The target is a ribbon-helix-helix antitoxin protein from Aneurinibacillus, possibly a single domain of it: MSEKRMRKSPATAIQREVNKRKKSEWIESAWPVFKAERFEMAGALFDCEANAELTKQEVKQKLDAYLHPKEDKNVNSTN

The starting binder is a nanobody, numbered sequentially along its chain: QVQLVESGGGLVQPGGRLRLSCAASGFTDNIYSMQWYRQSPGTERELVAAILMIGDFTDYGDSVKGRFTISRDNAKTTVYLEMNSLKPEDTATYYCSARKRAVRYWGRGTQVTVSS

The site includes the target's helical residues Arg38, Phe39, Glu40, Ala42, Gly43, Tyr66 and Leu67, with Phe46 and Pro69 in loops. Initially, the binder's Gln35, Leu47, Ala50 and Phe57 gather around Phe39, while its Asp59 and Arg99 form salt bridges with Arg38 and Glu40, respectively. Every structure and outcome here is a computational prediction, with no measurement of binding behind it.

The first trial changes serine 33 to lysine, phenylalanine 57 to proline and arginine 101 to asparagine, and ranks far lower than the starting template. No reliable pose emerges. The binder's Ser33 only grazes Phe39 and its Arg101 touches Pro69, but Phe57 in CDR2 spans the target's Ile27, Arg38, Phe39 and Ala42. Losing that broad ring is a plausible cause, though the three effects cannot be separated.

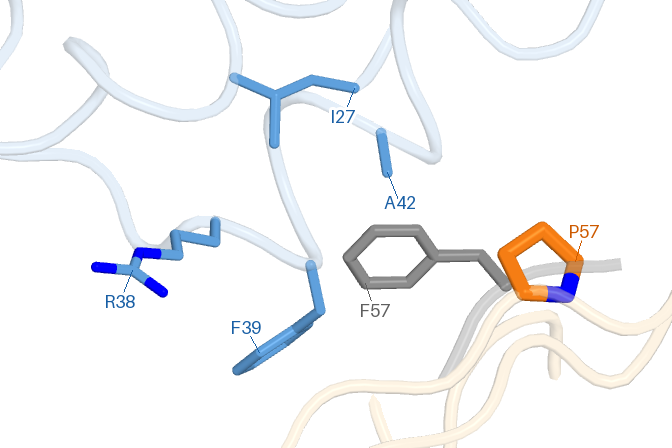
Phenylalanine 57 to proline, overlaid on the earlier pose near Ile27, Arg38, Phe39 and Ala42, with the old side chain gray, the new one orange and target residues blue. These views use one predicted model apiece and draw its polar contacts as dashes; the discussion ignores those that don't recur across predictions.

Changing leucine 52 to tyrosine, aspartate 59 to asparagine and arginine 99 to lysine also ranks far lower, without a dependable pose. Leu52 in CDR2 rests against the target's Ala42 and Gly43, where a ring may not fit. Neutral asparagine cannot keep the salt bridge to Arg38, and lysine retains the charge that pairs with Glu40 but has less reach.

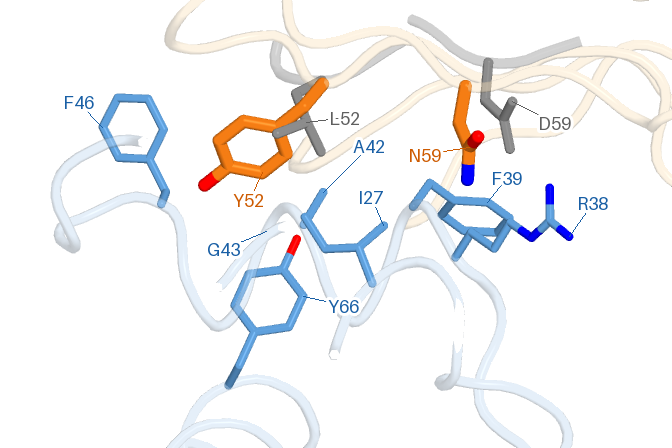
Leucine 52 to tyrosine and aspartate 59 to asparagine, with target Arg38, Phe39, Ala42 and Gly43.

Next come tyrosine 32 to glycine, phenylalanine 57 to isoleucine and arginine 99 to leucine, which together rank far lower. The variant finds no convincing position on the target. It gives up the ring that meets the target's Tyr66, the ring beside Phe39 and the charge facing Glu40, so any of these losses could matter.

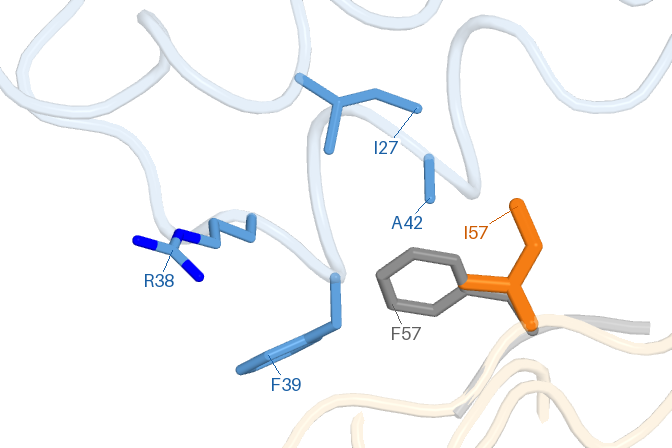
Phenylalanine 57 to isoleucine, overlaid on the earlier pose beside target Ile27, Arg38, Phe39 and Ala42.

The trial of isoleucine 54 to valine with arginine 104 to tyrosine ranks higher. Val54 in CDR2 keeps the contact with the target's Phe46. In CDR3, Arg104 only brushes Phe39 and Glu40, whereas Tyr104 lies against the first and hydrogen-bonds to the second. A ring tipped with a hydroxyl suits these neighbours and probably explains the gain, although it is not tested alone. Both substitutions enter the template.

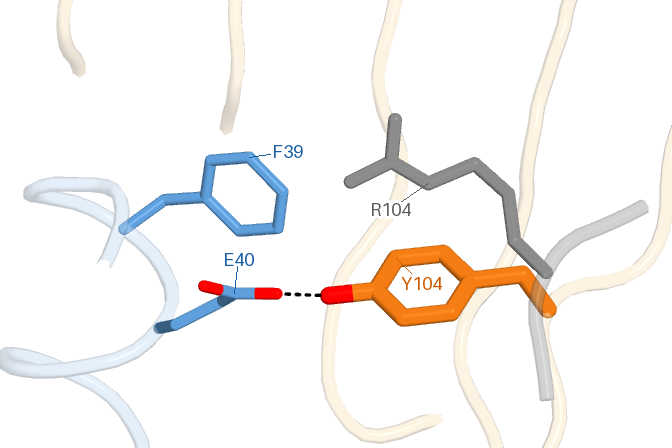
Arginine 104 to tyrosine beside target Phe39 and Glu40.

With serine 33 to leucine and tyrosine 104 to lysine, the design ranks far lower than this new template, and its pose is uncertain. Lysine could in principle pair with the target's Glu40, but it has no aromatic face for Phe39. Leucine may also crowd the spot in CDR1 where serine just reaches Phe39.

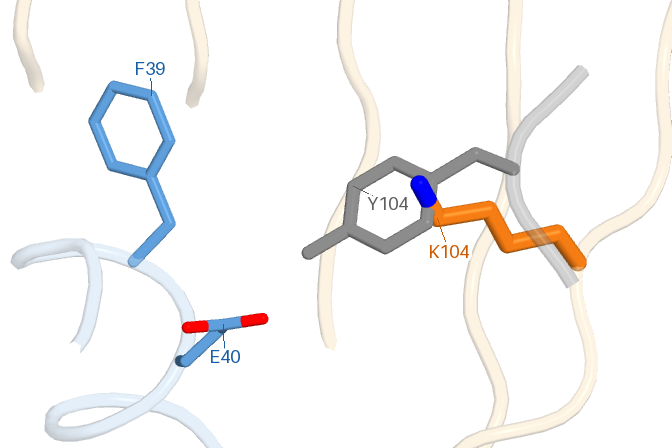
Tyrosine 104 to lysine beside target Phe39 and Glu40.

Serine 33 to lysine, glycine 55 to glutamate and arginine 99 to histidine give a far lower rank and no trustworthy pose. In the current template, Arg99 lies along the target's Tyr66 and Leu67 and hydrogen-bonds to the Tyr66 backbone, which histidine may be too short to do. The other substitutions put long, charged side chains where small residues skim Phe39 and Phe46.

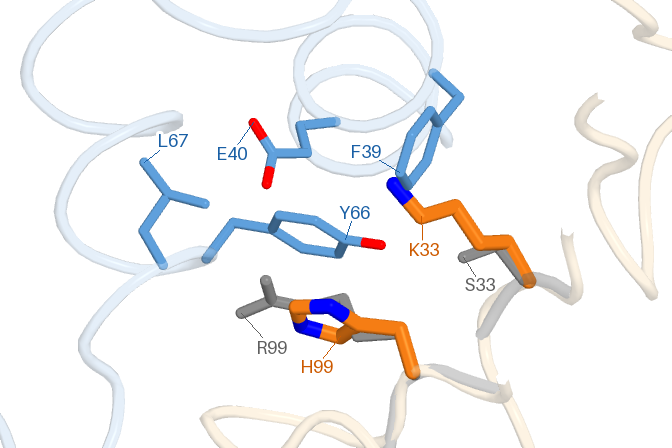
Arginine 99 to histidine and serine 33 to lysine, overlaid on the earlier pose near target Phe39, Glu40, Tyr66 and Leu67.

A variant carrying tyrosine 32 to leucine, leucine 52 to tyrosine and tyrosine 104 to asparagine ranks far lower. It cannot be placed with confidence. It removes the rings that contact the target's Tyr66 and Phe39, and again adds one against Ala42 and Gly43, so lost packing and crowding are both possible explanations.

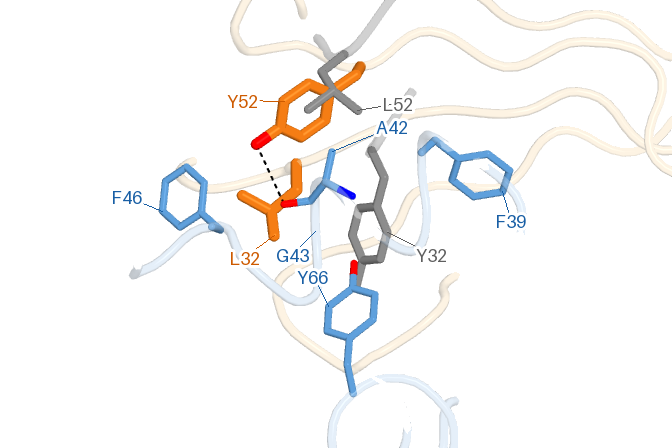
Leucine 52 to tyrosine and tyrosine 32 to leucine, near target Ala42, Gly43, Phe46 and Tyr66.

Combining valine 54 to isoleucine, aspartate 59 to glutamate and tyrosine 104 to arginine ranks far lower. The binder shifts, Ile54 has no stable contact, and Arg104 forms a salt bridge with the target's Glu40 but leaves Phe39. Glu59 still touches Arg38 and hydrogen-bonds to the Phe39 backbone, yet loses its salt bridge and approaches the like-charged Glu37. Because the other two substitutions restore starting residues, the longer acid is the likely source of the disruption.

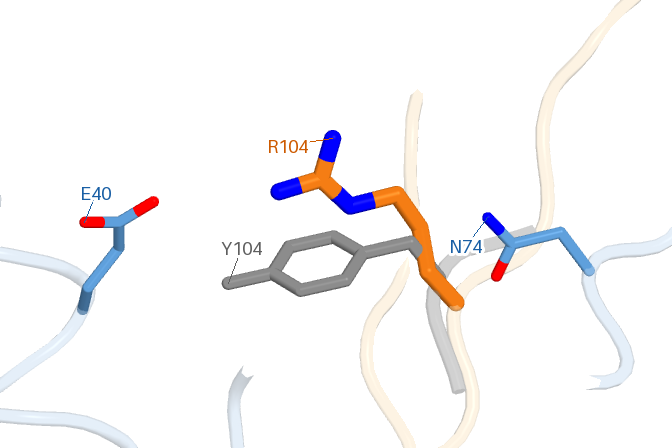
Tyrosine 104 to arginine near target Glu40 and Asn74, with the old binder overlaid on the new pose.

Leucine 52 to phenylalanine, paired with alanine 102 to proline, ranks far lower and yields no reliable pose. Every ring tried at position 52 has now accompanied such a result, suggesting limited room over the target's Ala42 and Gly43. Proline could also be responsible, since it constrains CDR3 where Ala102 meets the target's Pro69.

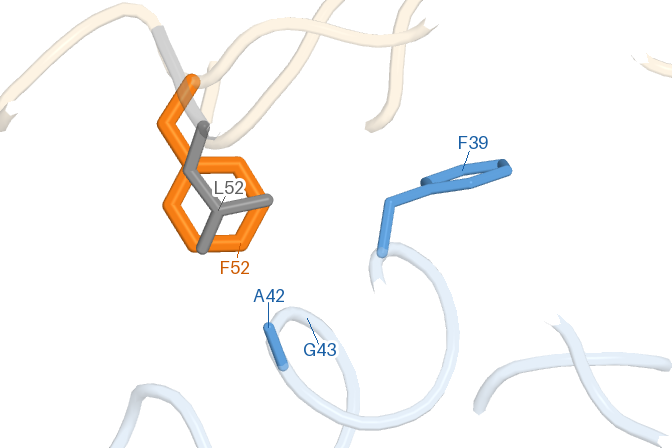
Leucine 52 to phenylalanine beside target Phe39, Ala42 and Gly43.

Asparagine 30 to aspartate, valine 54 to alanine and tyrosine 104 to arginine produce a design that ranks lower. Position 30 makes no lasting contact in either form. Ala54 falls short of the target's Phe46, while Arg104 only grazes Glu40 and gives up the packing on Phe39. Reduced coverage of both target rings probably accounts for the drop.

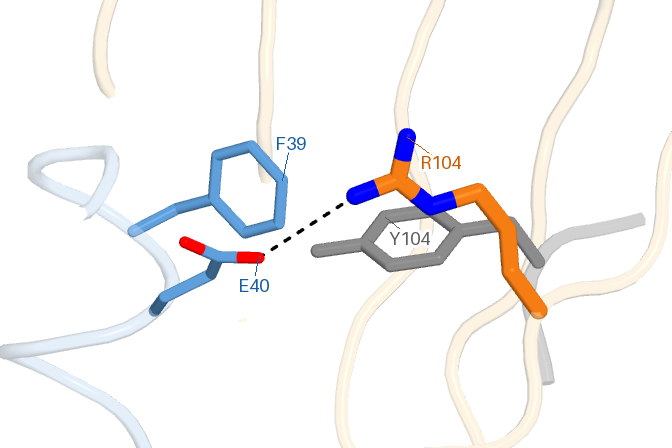
Tyrosine 104 to arginine near target Phe39 and Glu40.

The next trial takes glutamine 35 to valine, valine 54 to tryptophan and aspartate 59 to tryptophan, and ranks far lower. No dependable pose is found. The template's Gln35 touches the target's Phe39, Val54 touches Phe46 and Asp59 pairs with Arg38. Tryptophan cannot supply that salt bridge, and two large rings may overfill the CDR2 surface.

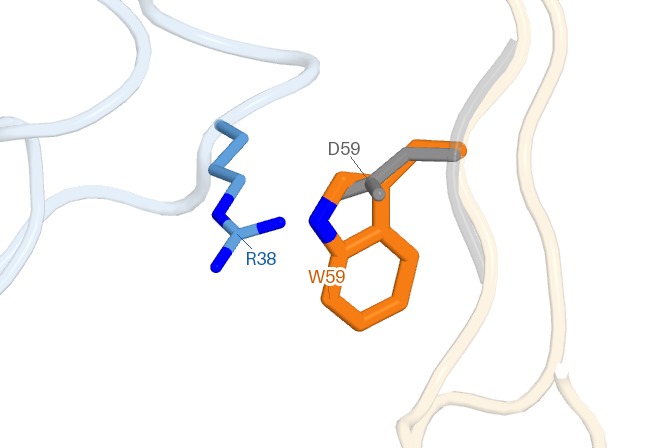
Aspartate 59 to tryptophan, overlaid on the earlier pose beside target Arg38.

With isoleucine 31 to arginine, arginine 99 to leucine and alanine 102 to tryptophan, the design ranks higher. Ile31 in CDR1 has no consistent contact, but Arg31 lies on the target's Phe46 and forms a salt bridge with Asp47. Leu99 trades arginine's hydrogen bond and Leu67 contact for packing against Phe39, Glu40 and Tyr66. Trp102 extends alanine's contact with Pro69 across Leu67 and His68, and its backbone hydrogen-bonds to that of Tyr66.

The pose shifts, so that the binder's Tyr32 leaves Tyr66 and its Leu52 exchanges Gly43 for Phe46. Broader packing and the new charge pair plausibly share the credit, and all three substitutions join the template. Leu99 also appears in the third trial, so its value may depend on the residues around it.

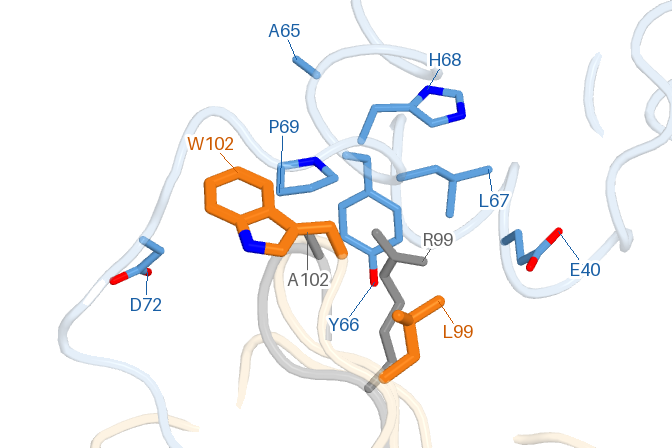
Alanine 102 to tryptophan and arginine 99 to leucine near target Glu40, Tyr66, Leu67, His68 and Pro69, with the old binder overlaid on the new pose.

Against this template, leucine 99 to glycine, tyrosine 104 to phenylalanine and tyrosine 105 to methionine rank lower. Gly99 loses leucine's contacts, Phe104 stays on the target's Phe39 but cannot hydrogen-bond to Glu40, and position 105 remains out of steady contact. The binder moves, breaking Arg31's salt bridge and Trp102's backbone bond and returning Leu52 from Phe46 to Gly43. Leu99 and the Tyr104 hydroxyl may therefore help hold the whole arrangement.

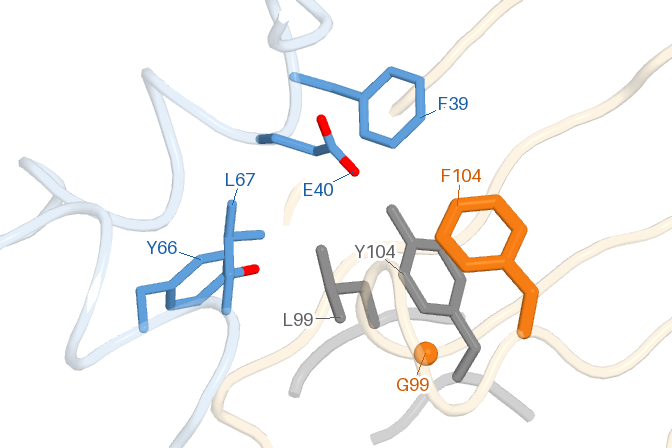
Tyrosine 104 to phenylalanine and leucine 99 to glycine, near target Phe39, Glu40, Tyr66 and Leu67.

Tryptophan 102 to serine with valine 103 to alanine ranks lower. Serine keeps the backbone bond to the target's Tyr66 and still touches Leu67 and Pro69, but misses His68. Since neither residue at 103 engages the target, the loss of tryptophan's broad surface is the likelier cause.

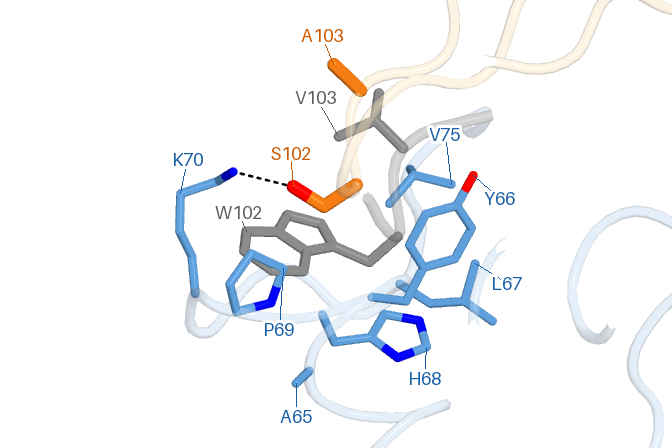
Tryptophan 102 to serine and valine 103 to alanine, near target Tyr66, Leu67, His68 and Pro69.

Substituting serine 33 to aspartate and tyrosine 105 to methionine ranks far lower. Asp33 presses on the target's Phe39 and hydrogen-bonds to Tyr66, but the pose changes: Arg31 loses Asp47, and Leu52 slips from Phe46 to Gly43. With position 105 still making no contact, the likely problem is a larger, charged residue beside Phe39 and near the acidic Glu40, despite its added hydrogen bond.

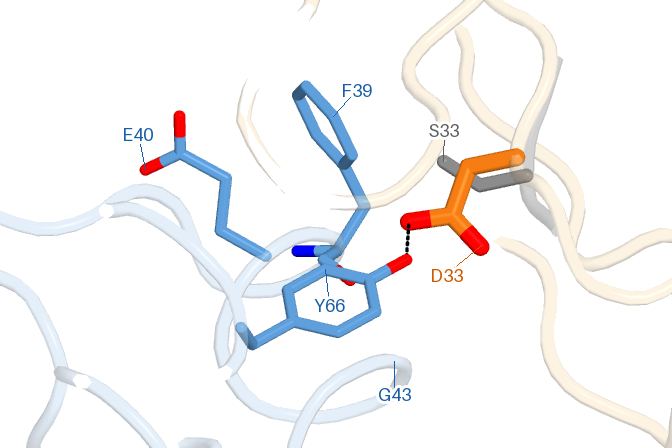
Serine 33 to aspartate among target Phe39, Glu40, Gly43 and Tyr66.

Valine 103 to isoleucine and tyrosine 105 to serine leave the rank about the same. Neither CDR3 position contacts the target steadily before or after, which fits the lack of effect, and the template is retained.

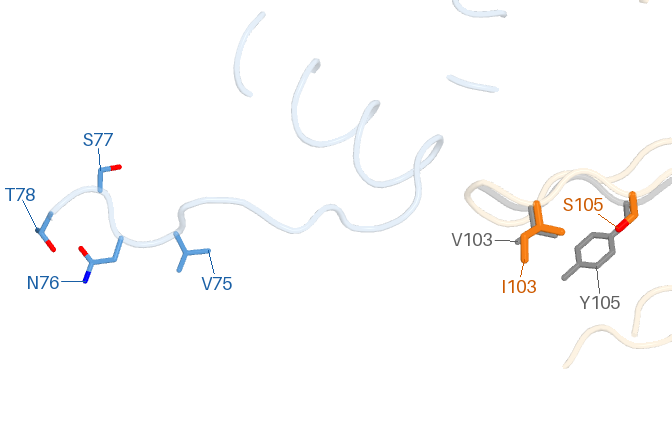
Tyrosine 105 to serine and valine 103 to isoleucine, with target Val75, Asn76, Ser77 and Thr78.

The best design overall comes from the twelfth trial and carries Arg31, Val54, Leu99, Trp102 and Tyr104. It ranks far higher than the start, with a moderately confident predicted interface: QVQLVESGGGLVQPGGRLRLSCAASGFTDNRYSMQWYRQSPGTERELVAAILMVGDFTDYGDSVKGRFTISRDNAKTTVYLEMNSLKPEDTATYYCSALKRWVYYWGRGTQVTVSS

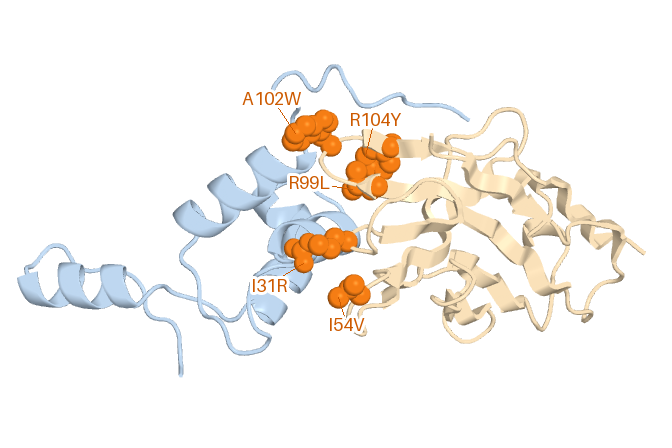
The final complex, with the target pale blue, the binder pale orange and side chains that differ from the start as orange spheres.

The predictions favor a binder that surrounds the target's Phe39, here with Gln35, Leu47, Ala50, Phe57, Leu99 and Tyr104. They favor a broad ring at 57 and a tyrosine at 104, whose hydroxyl also reaches Glu40. Moderate aliphatic side chains at 52 and 54 cover Ala42 and Phe46, while leucine at 99 and tryptophan at 102 cover the stretch from Tyr66 to Pro69. Charge is best placed in specific pairs, with the binder's short Asp59 facing Arg38 and its Arg31 facing Asp47.

The changes to avoid are anything larger than serine at 33, rings at 52, replacement of Asp59 or Phe57, and loss of the tyrosine at 104, although all of this evidence comes from combined substitutions. Positions 103 and 105 appear tolerant and contribute little to the predicted interface.